Client: My target is a 5'-deoxynucleotidase: MGKSGGNATCPVPDLNPPAYRQPMTLLDSLLRLLPLDDLPRTGWILGGVTQPESVAGHILGTSHLALALAPQIEPPLELSRVLAMALVHDAPEAGSGDLPRPAAIHLPEGAKKQMEDALAGEILAPLSGPATEAWAEYSAQETREARFVALCDSLQMGVRWVGYQRAGWRGLGEFEAHFSNLDCEGFPAAESLRQEILGSGTA

The starting design is a 76-residue minibinder: MSRDQFLTPEENRQLLLEATRLIVYFVRKAERDPSVTPEHPDTPDLTEVIFLKVNAATDRAAYEKASAILAKYRGK

This is the structural model for those sequences.
Amino acid sequence: MGKSGGNATCPVPDLNPPAYRQPMTLLDSLLRLLPLDDLPRTGWILGGVTQPESVAGHILGTSHLALALAPQIEPPLELSRVLAMALVHDAPEAGSGDLPRPAAIHLPEGAKKQMEDALAGEILAPLSGPATEAWAEYSAQETREARFVALCDSLQMGVRWVGYQRAGWRGLGEFEAHFSNLDCEGFPAAESLRQEILGSGTA
Amino acid sequence: MSRDQFLTPEENRQLLLEATRLIVYFVRKAERDPSVTPEHPDTPDLTEVIFLKVNAATDRAAYEKASAILAKYRGK
Repeated sequence: MGKSGGNATCPVPDLNPPAYRQPMTLLDSLLRLLPLDDLPRTGWILGGVTQPESVAGHILGTSHLALALAPQIEPPLELSRVLAMALVHDAPEAGSGDLPRPAAIHLPEGAKKQMEDALAGEILAPLSGPATEAWAEYSAQETREARFVALCDSLQMGVRWVGYQRAGWRGLGEFEAHFSNLDCEGFPAAESLRQEILGSGTA
Repeated sequence: MSRDQFLTPEENRQLLLEATRLIVYFVRKAERDPSVTPEHPDTPDLTEVIFLKVNAATDRAAYEKASAILAKYRGK
């Protein structure tokens, strides 16, 4: 069992090896993903948005962006891998919840990634081999496709920021500042959209 | 593990929402007071709650422990 008494140093808990567990079925995995529909994006709550998008809504928005921008990228991206990565990139949050950066900085170094990789393996393996391959490629952040999906993830935050600004929410300067510093240098269509988003949200 | 060891969808949903609320509580408290850390005796042990919650998906003892911690902060 873990630590007691609020002691700061925490070994990363051992996520029990599956050697003596029944494998999850496809249905079990699909049921495990359902909470994404209800799980709010915690960063927006911290910014004062009372009923923010769900994690699933964020995933869909990221996938829409990937579809819109990927065809404009040269040399061509592998669209099937891009879309698979967009769909699975937040799957671990069905187990961990959405852990925003202000909370994540309090975790031990490497703990979040270790947790996410373990959860992704458990949740996605019953879905398919391609689902687990998409997570591995996304998590590694080494291919153009994976980097592009991470960029779409960030652009989706920008689109939502504009939406919240237009709905009357204020006090979202942290999101504006983070988005203003987003590096799109490898993807000109993304930079064009970033500029459009900034113009729309700061008007 | 049998299906009896997995959380029901409603148990998982409630655990995730309560953990989200605790995270928000901790972050806001830490923003107001720099001495607030995960290790401070008057704050939740955020690391423990997060990792117990992750284990809770496949370990009902971990679920019960995480729920007990979260219950302490319900209403905060």

What is the site like?

Consultant: It spans helices and loops. The binder's first helix lies against target Pro35, Leu39, Ile45, Leu46 and Leu99, while its second covers target Leu107, Met115 and Leu119. Charged target residues such as Arg21 and Asp38 accompany these hydrophobic patches. All structures and outcomes here are computed predictions, unconfirmed by experiment.

Client: What does N12L do in the first helix?

Consultant: Predicted affinity is lower. Binder Asn12 only grazes target Arg32, Pro35 and Ala94, and with leucine the binder cannot be placed reliably. A purely hydrophobic side chain may be a poor neighbour for the arginine and nearby backbone.

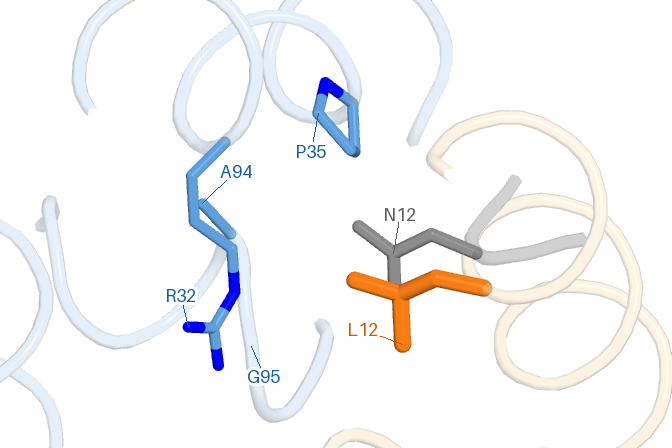
N12L, with the old side chain in gray, the new in orange, and target Arg32, Pro35, Ala94 and Gly95 in blue. Throughout, dashed lines are the polar contacts of just the one model drawn; the discussion ignores those that don't recur across predictions.

Client: And S2Y+L46G?

Consultant: That design is far less likely to bind, by the model, and its placement is uncertain. In the baseline, binder Ser2 brushes target Gln22 and binder Leu46 has no consistent partner. Glycine could destabilize the second helix, but its effect cannot be separated from the tyrosine's.

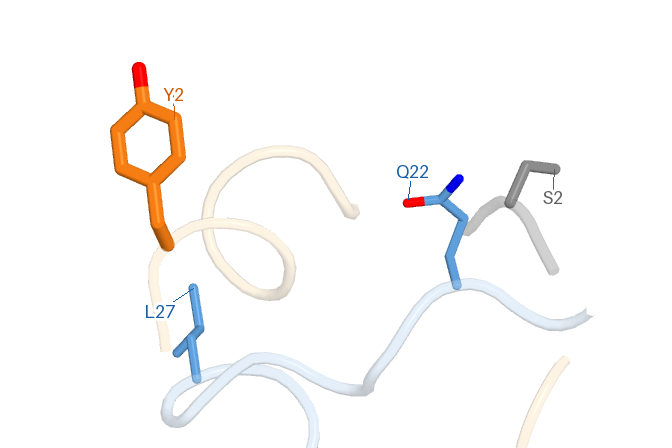
S2Y, laid onto the earlier design's pose, with target Gln22 and Leu27.

Client: What about the loop mutation E39Q?

Consultant: Predicted affinity is about the same. Binder Glu39 rests against target Asn7, whereas the neutral glutamine makes no lasting contact, so that interaction seems dispensable. The starting design remains the baseline.

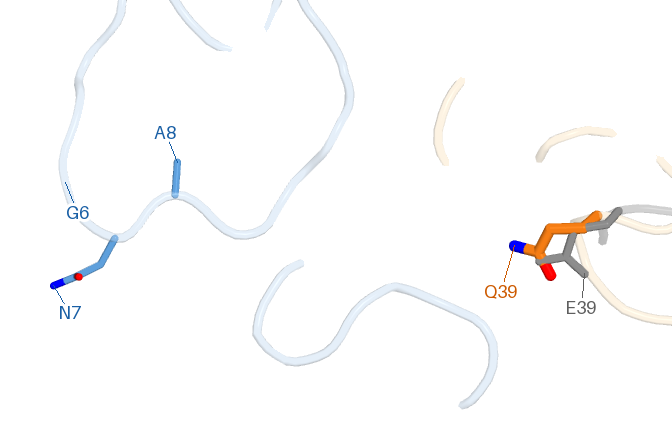
E39Q with target Gly6, Asn7 and Ala8.

Client: How does N12H fare?

Consultant: Predicted affinity is far higher, and this becomes the baseline. Like asparagine, binder His12 only skims target Arg32, Pro35 and Ala94, now with Gly95 too. Elsewhere, binder Leu17 meets target Leu39, and binder Leu46 and Thr47 meet target His106. A ring that can hydrogen bond may suit this partly polar spot, though such light local contacts hardly explain the size of the gain.

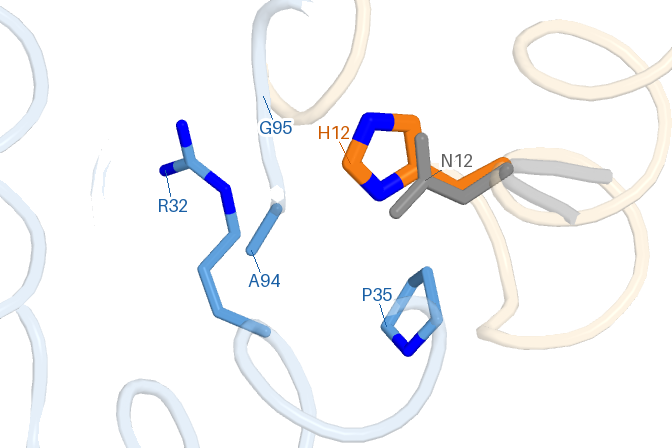
N12H with target Arg32, Pro35, Ala94 and Gly95.

Client: What comes of H12Q+T20S, both in the first helix?

Consultant: By the model, binding is far less likely. Binder Gln12 touches target Pro35 and hydrogen bonds to the Ala94 backbone, but Ser20, lacking threonine's methyl group, loosens its hold on target Pro40. The binder shifts, and its Leu16 leaves target Pro35. Either mutation could be responsible, and a new hydrogen bond evidently guarantees nothing.

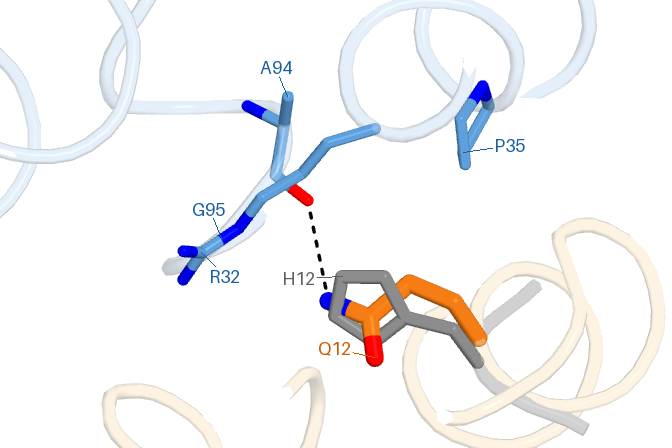
H12Q with target Arg32, Pro35, Ala94 and Gly95.

Client: And A19Q, in the same helix?

Consultant: It lowers predicted affinity. Binder Ala19 has no regular partner, while glutamine reaches the backbone of target Ser96 with a hydrogen bond. Other contacts rearrange: binder Leu17 moves from target Leu39 to Pro40, and binder Phe26 replaces Leu46 and Thr47 against target His106. Accommodating the longer side chain may cost more than the bond returns.

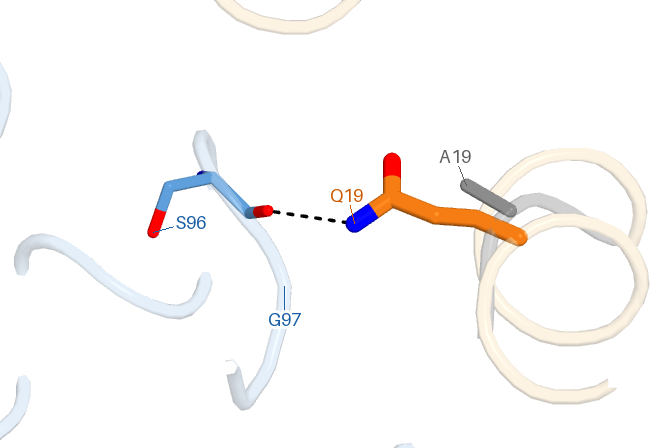
A19Q with target Ser96 and Gly97.

Client: What happens with M1R+P9A?

Consultant: The model makes this one less likely to bind. Binder Met1 lightly touches target Tyr20 and Gln22, while arginine settles on nothing. In the first helix, binder Pro9 sits against target Leu31, which alanine scarcely reaches. The binder also moves, breaking the salt bridge from its Arg3 to target Asp28. Neither mutation can be blamed alone.

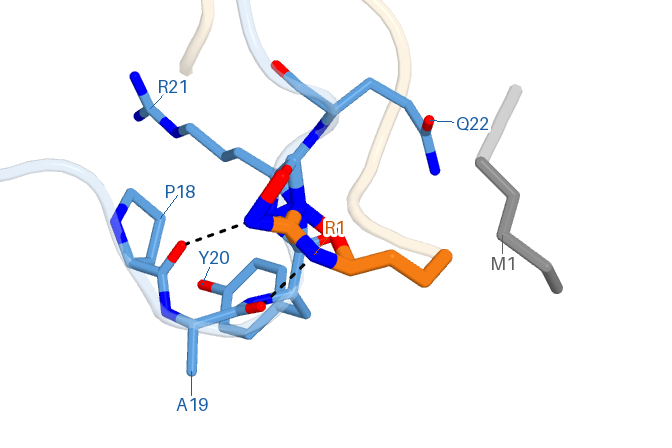
M1R with target Tyr20, Arg21 and Gln22.

Client: What about P44Q, in the second helix?

Consultant: Binding is more likely, by the model, so it joins N12H in the baseline. Neither proline nor glutamine holds a target contact there. However, binder Phe26 gains target His106 as binder Leu46 loses it, and binder Val54 gains target Leu15. The effect looks indirect, perhaps because replacing a rigid proline lets the helix settle differently.

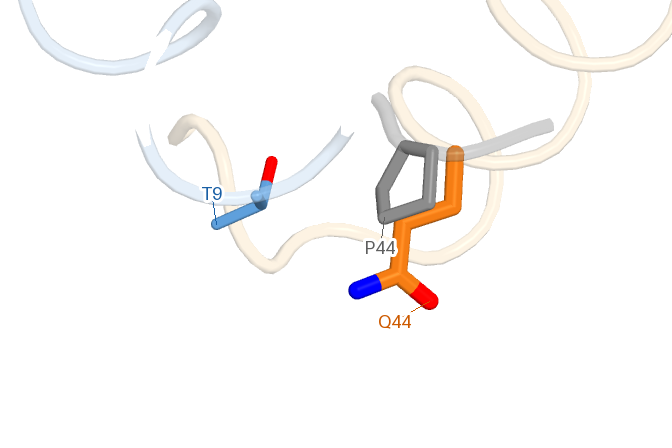
P44Q with target Thr9.

Client: And F51I, further along that helix?

Consultant: Predicted affinity hardly moves, so binder Phe51 stays. Its ring contacts target Cys10, Pro13, Leu107, Pro108, Ala111 and Met115, and isoleucine keeps none of these steadily. New packing of binder Thr20 on target Pro40 and binder Leu46 on target Ala103 may compensate, but the contacts do not fully explain the tolerance.

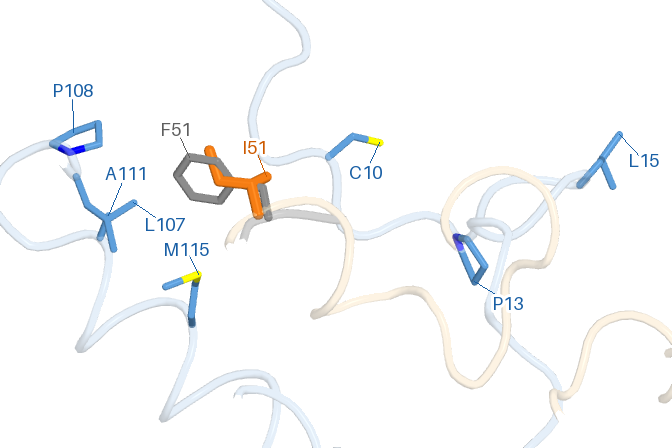
F51I with target Pro13, Leu107, Pro108, Ala111 and Met115.

Client: How does the L16V trial turn out?

Consultant: Predicted affinity is lower. Binder Leu16, in the first helix, spans target Pro35 and Leu39, while the shorter valine reaches only Leu39. Binder Pro9 also loses target Leu31, and binder Thr43 and Thr47 lose target His106. This hydrophobic patch appears to need leucine's reach.

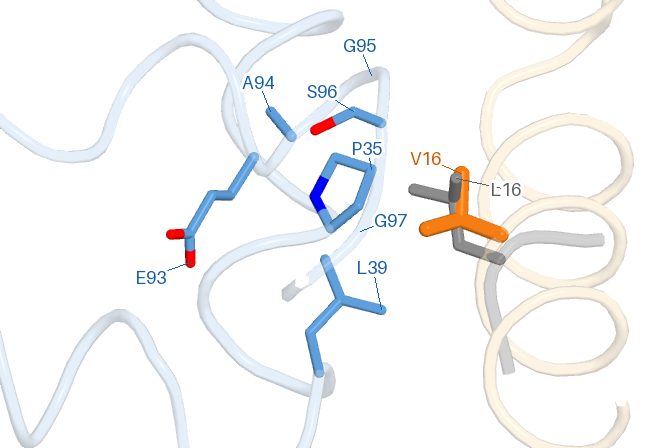
L16V with target Pro35, Leu39 and Ala94.

Client: What about its neighbour, L17I?

Consultant: The design is about as likely to bind, by the model, and the baseline stands. Binder Leu17 lies against target Leu39, whereas isoleucine, branching nearer the backbone, only grazes Asp38 and Leu39. Close packing seems less important here than at position 16.

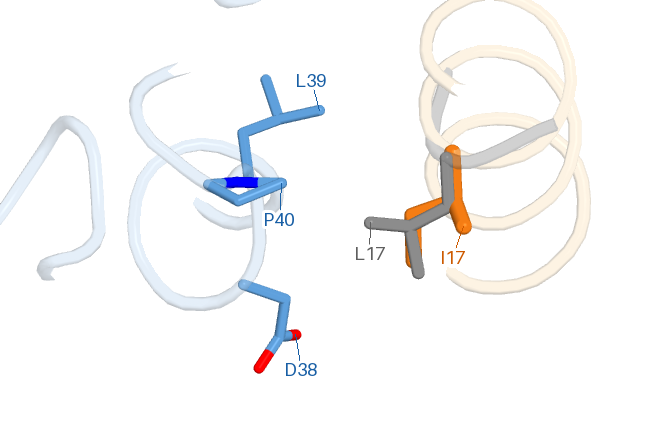
L17I with target Asp38, Leu39 and Pro40.

Client: What does L46F+K53M do in the second helix?

Consultant: Predicted affinity is higher, and both mutations are carried forward. Binder Leu46 merely brushes target Ala103, but phenylalanine nestles among Leu99, Ala103, His106 and Leu107. Binder Met53 gives up lysine's hydrogen bond to the target Ser96 backbone. Meanwhile, binder His12 closes on target Arg32 and Pro35 and hydrogen bonds to the Ala94 backbone. An aromatic ring filling a largely hydrophobic patch is a plausible cause, though neither mutation is tested alone.

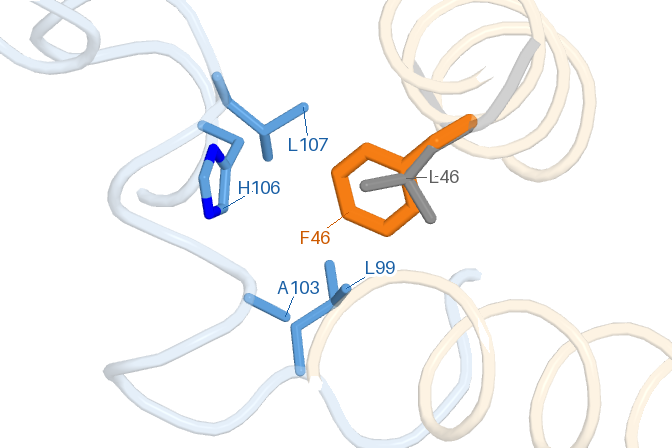
L46F with target Leu99, Ala103, His106 and Leu107.

Client: And I50A+T58R?

Consultant: Predicted affinity stays about level, so neither is kept. In the second helix, alanine loses most of binder Ile50's packing against target Leu99, Leu107 and Met115. In the following loop, binder Thr58 hydrogen bonds to target Arg21. Arginine instead forms a salt bridge with target Glu122 and a hydrogen bond to the Gln22 backbone, but brings positive charge close to Arg21. Gains and losses may cancel.

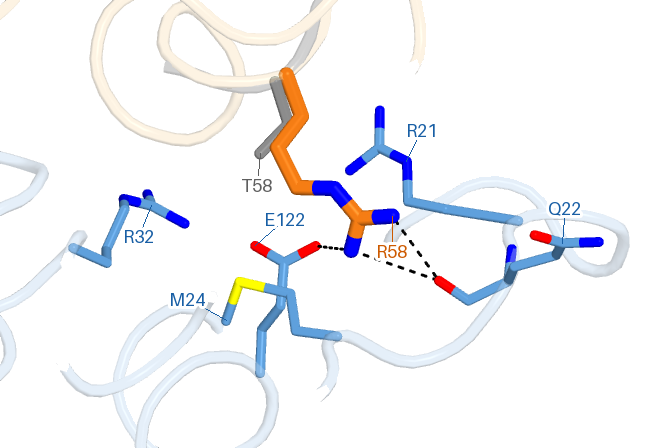
T58R with target Arg21, Gln22, Met24 and Glu122.

Client: How about M1H?

Consultant: By the model, binding is about equally likely, and Met1 stays. That binder methionine now leans on target Arg21. Histidine finds no stable partner, while binder Ser2 picks up target Gln22, suggesting an adaptable chain end.

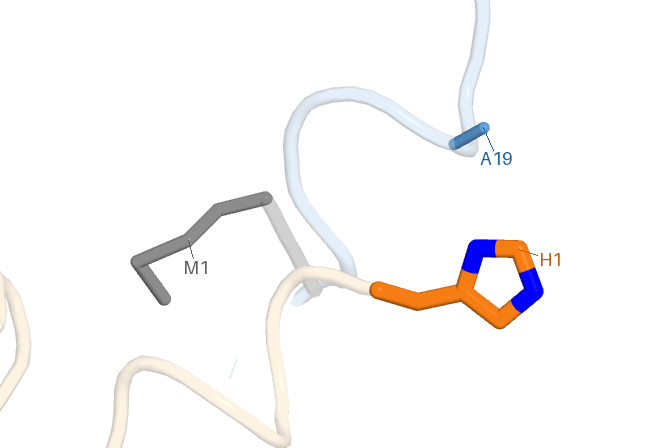
M1H, with the old binder laid onto the new pose, and target Ala19.

Client: What comes of R3K+I23Y?

Consultant: There is no clear change in predicted affinity, so the baseline holds. Lysine preserves binder Arg3's salt bridge with target Asp28. In the first helix, binder Ile23 touches target Leu99, while tyrosine stretches along Gly97 to Pro100 and hydrogen bonds to the Ser96 backbone. Binder Phe46 loses target His106, however, which may offset the added contact.

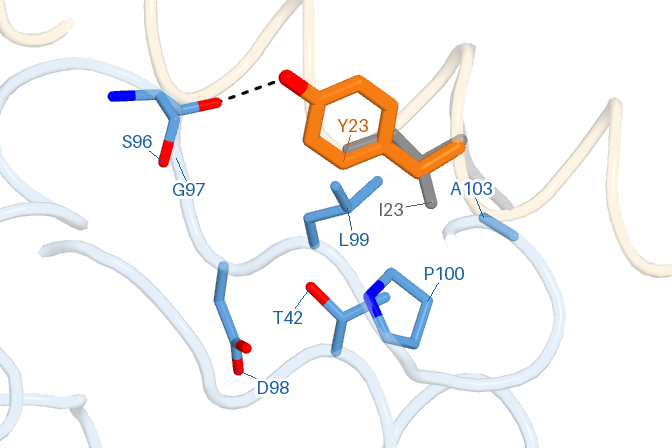
I23Y with target Ser96, Gly97, Asp98, Leu99 and Pro100.

Client: And R3N+E31A?

Consultant: Predicted affinity is much the same, and neither is adopted. Neutral asparagine loses the salt bridge to target Asp28, and alanine drops binder Glu31's faint contact with target Pro102. Binder Phe46 loses target Leu99, while new contacts include a hydrogen bond from binder Asp59 to target Tyr20. The salt bridge seems replaceable in this setting.

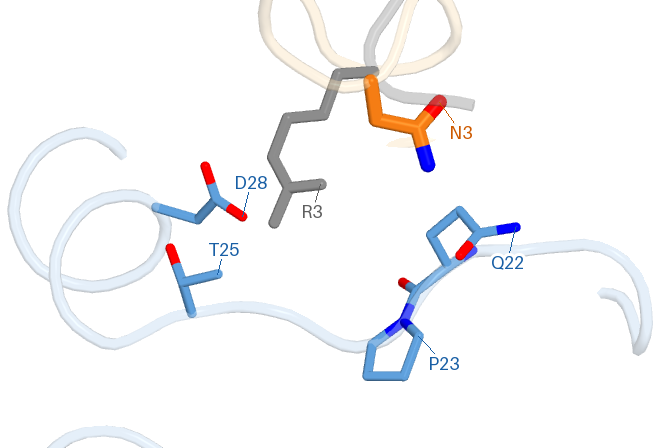
R3N with target Gln22, Pro23, Thr25 and Asp28.

Client: Which design is best overall?

Consultant: The one carrying N12H+P44Q+L46F+K53M, whose predicted affinity is far higher than the start's and whose interface is confidently modelled: MSRDQFLTPEEHRQLLLEATRLIVYFVRKAERDPSVTPEHPDTQDFTEVIFLMVNAATDRAAYEKASAILAKYRGK

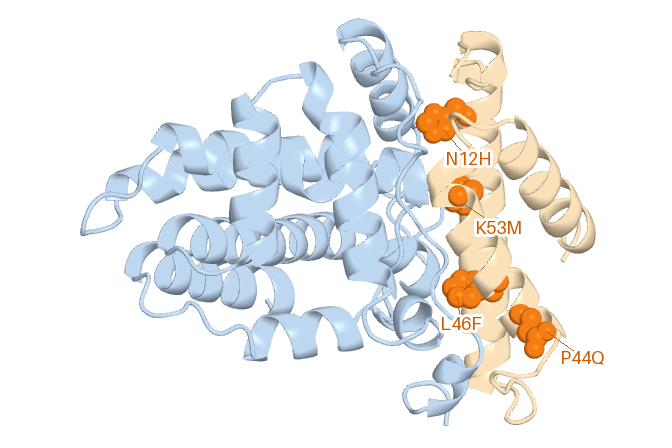
The whole final complex, with the target in pale blue, the binder in pale orange and the side chains that differ from the start as orange spheres.

Client: So what does this target want from a binder?

Consultant: The predictions favor two helices with broad hydrophobic contact and a few polar anchors. On the first, they favor histidine at 12, beside target Arg32, Pro35 and Ala94, and leucine at 16, reaching target Pro35. Binder Ile23 covers target Leu99, and Val24 and Val27 cover target Leu46, though those valines are never varied.

On the second, they favor glutamine over proline at 44, and Phe46 paired with Met53, the ring lying between target Leu99 and His106. Binder Ile50, Phe51 and Val54 surround target Met115, although some variants with smaller side chains at 50 or 51 hold level.

They disfavor leucine at 12, valine at 16 and glutamine at 19, along with the pairs S2Y+L46G, H12Q+T20S and M1R+P9A. Extra hydrogen bonds to the target backbone do not reliably raise predicted affinity, so judge each alongside the packing that changes around it.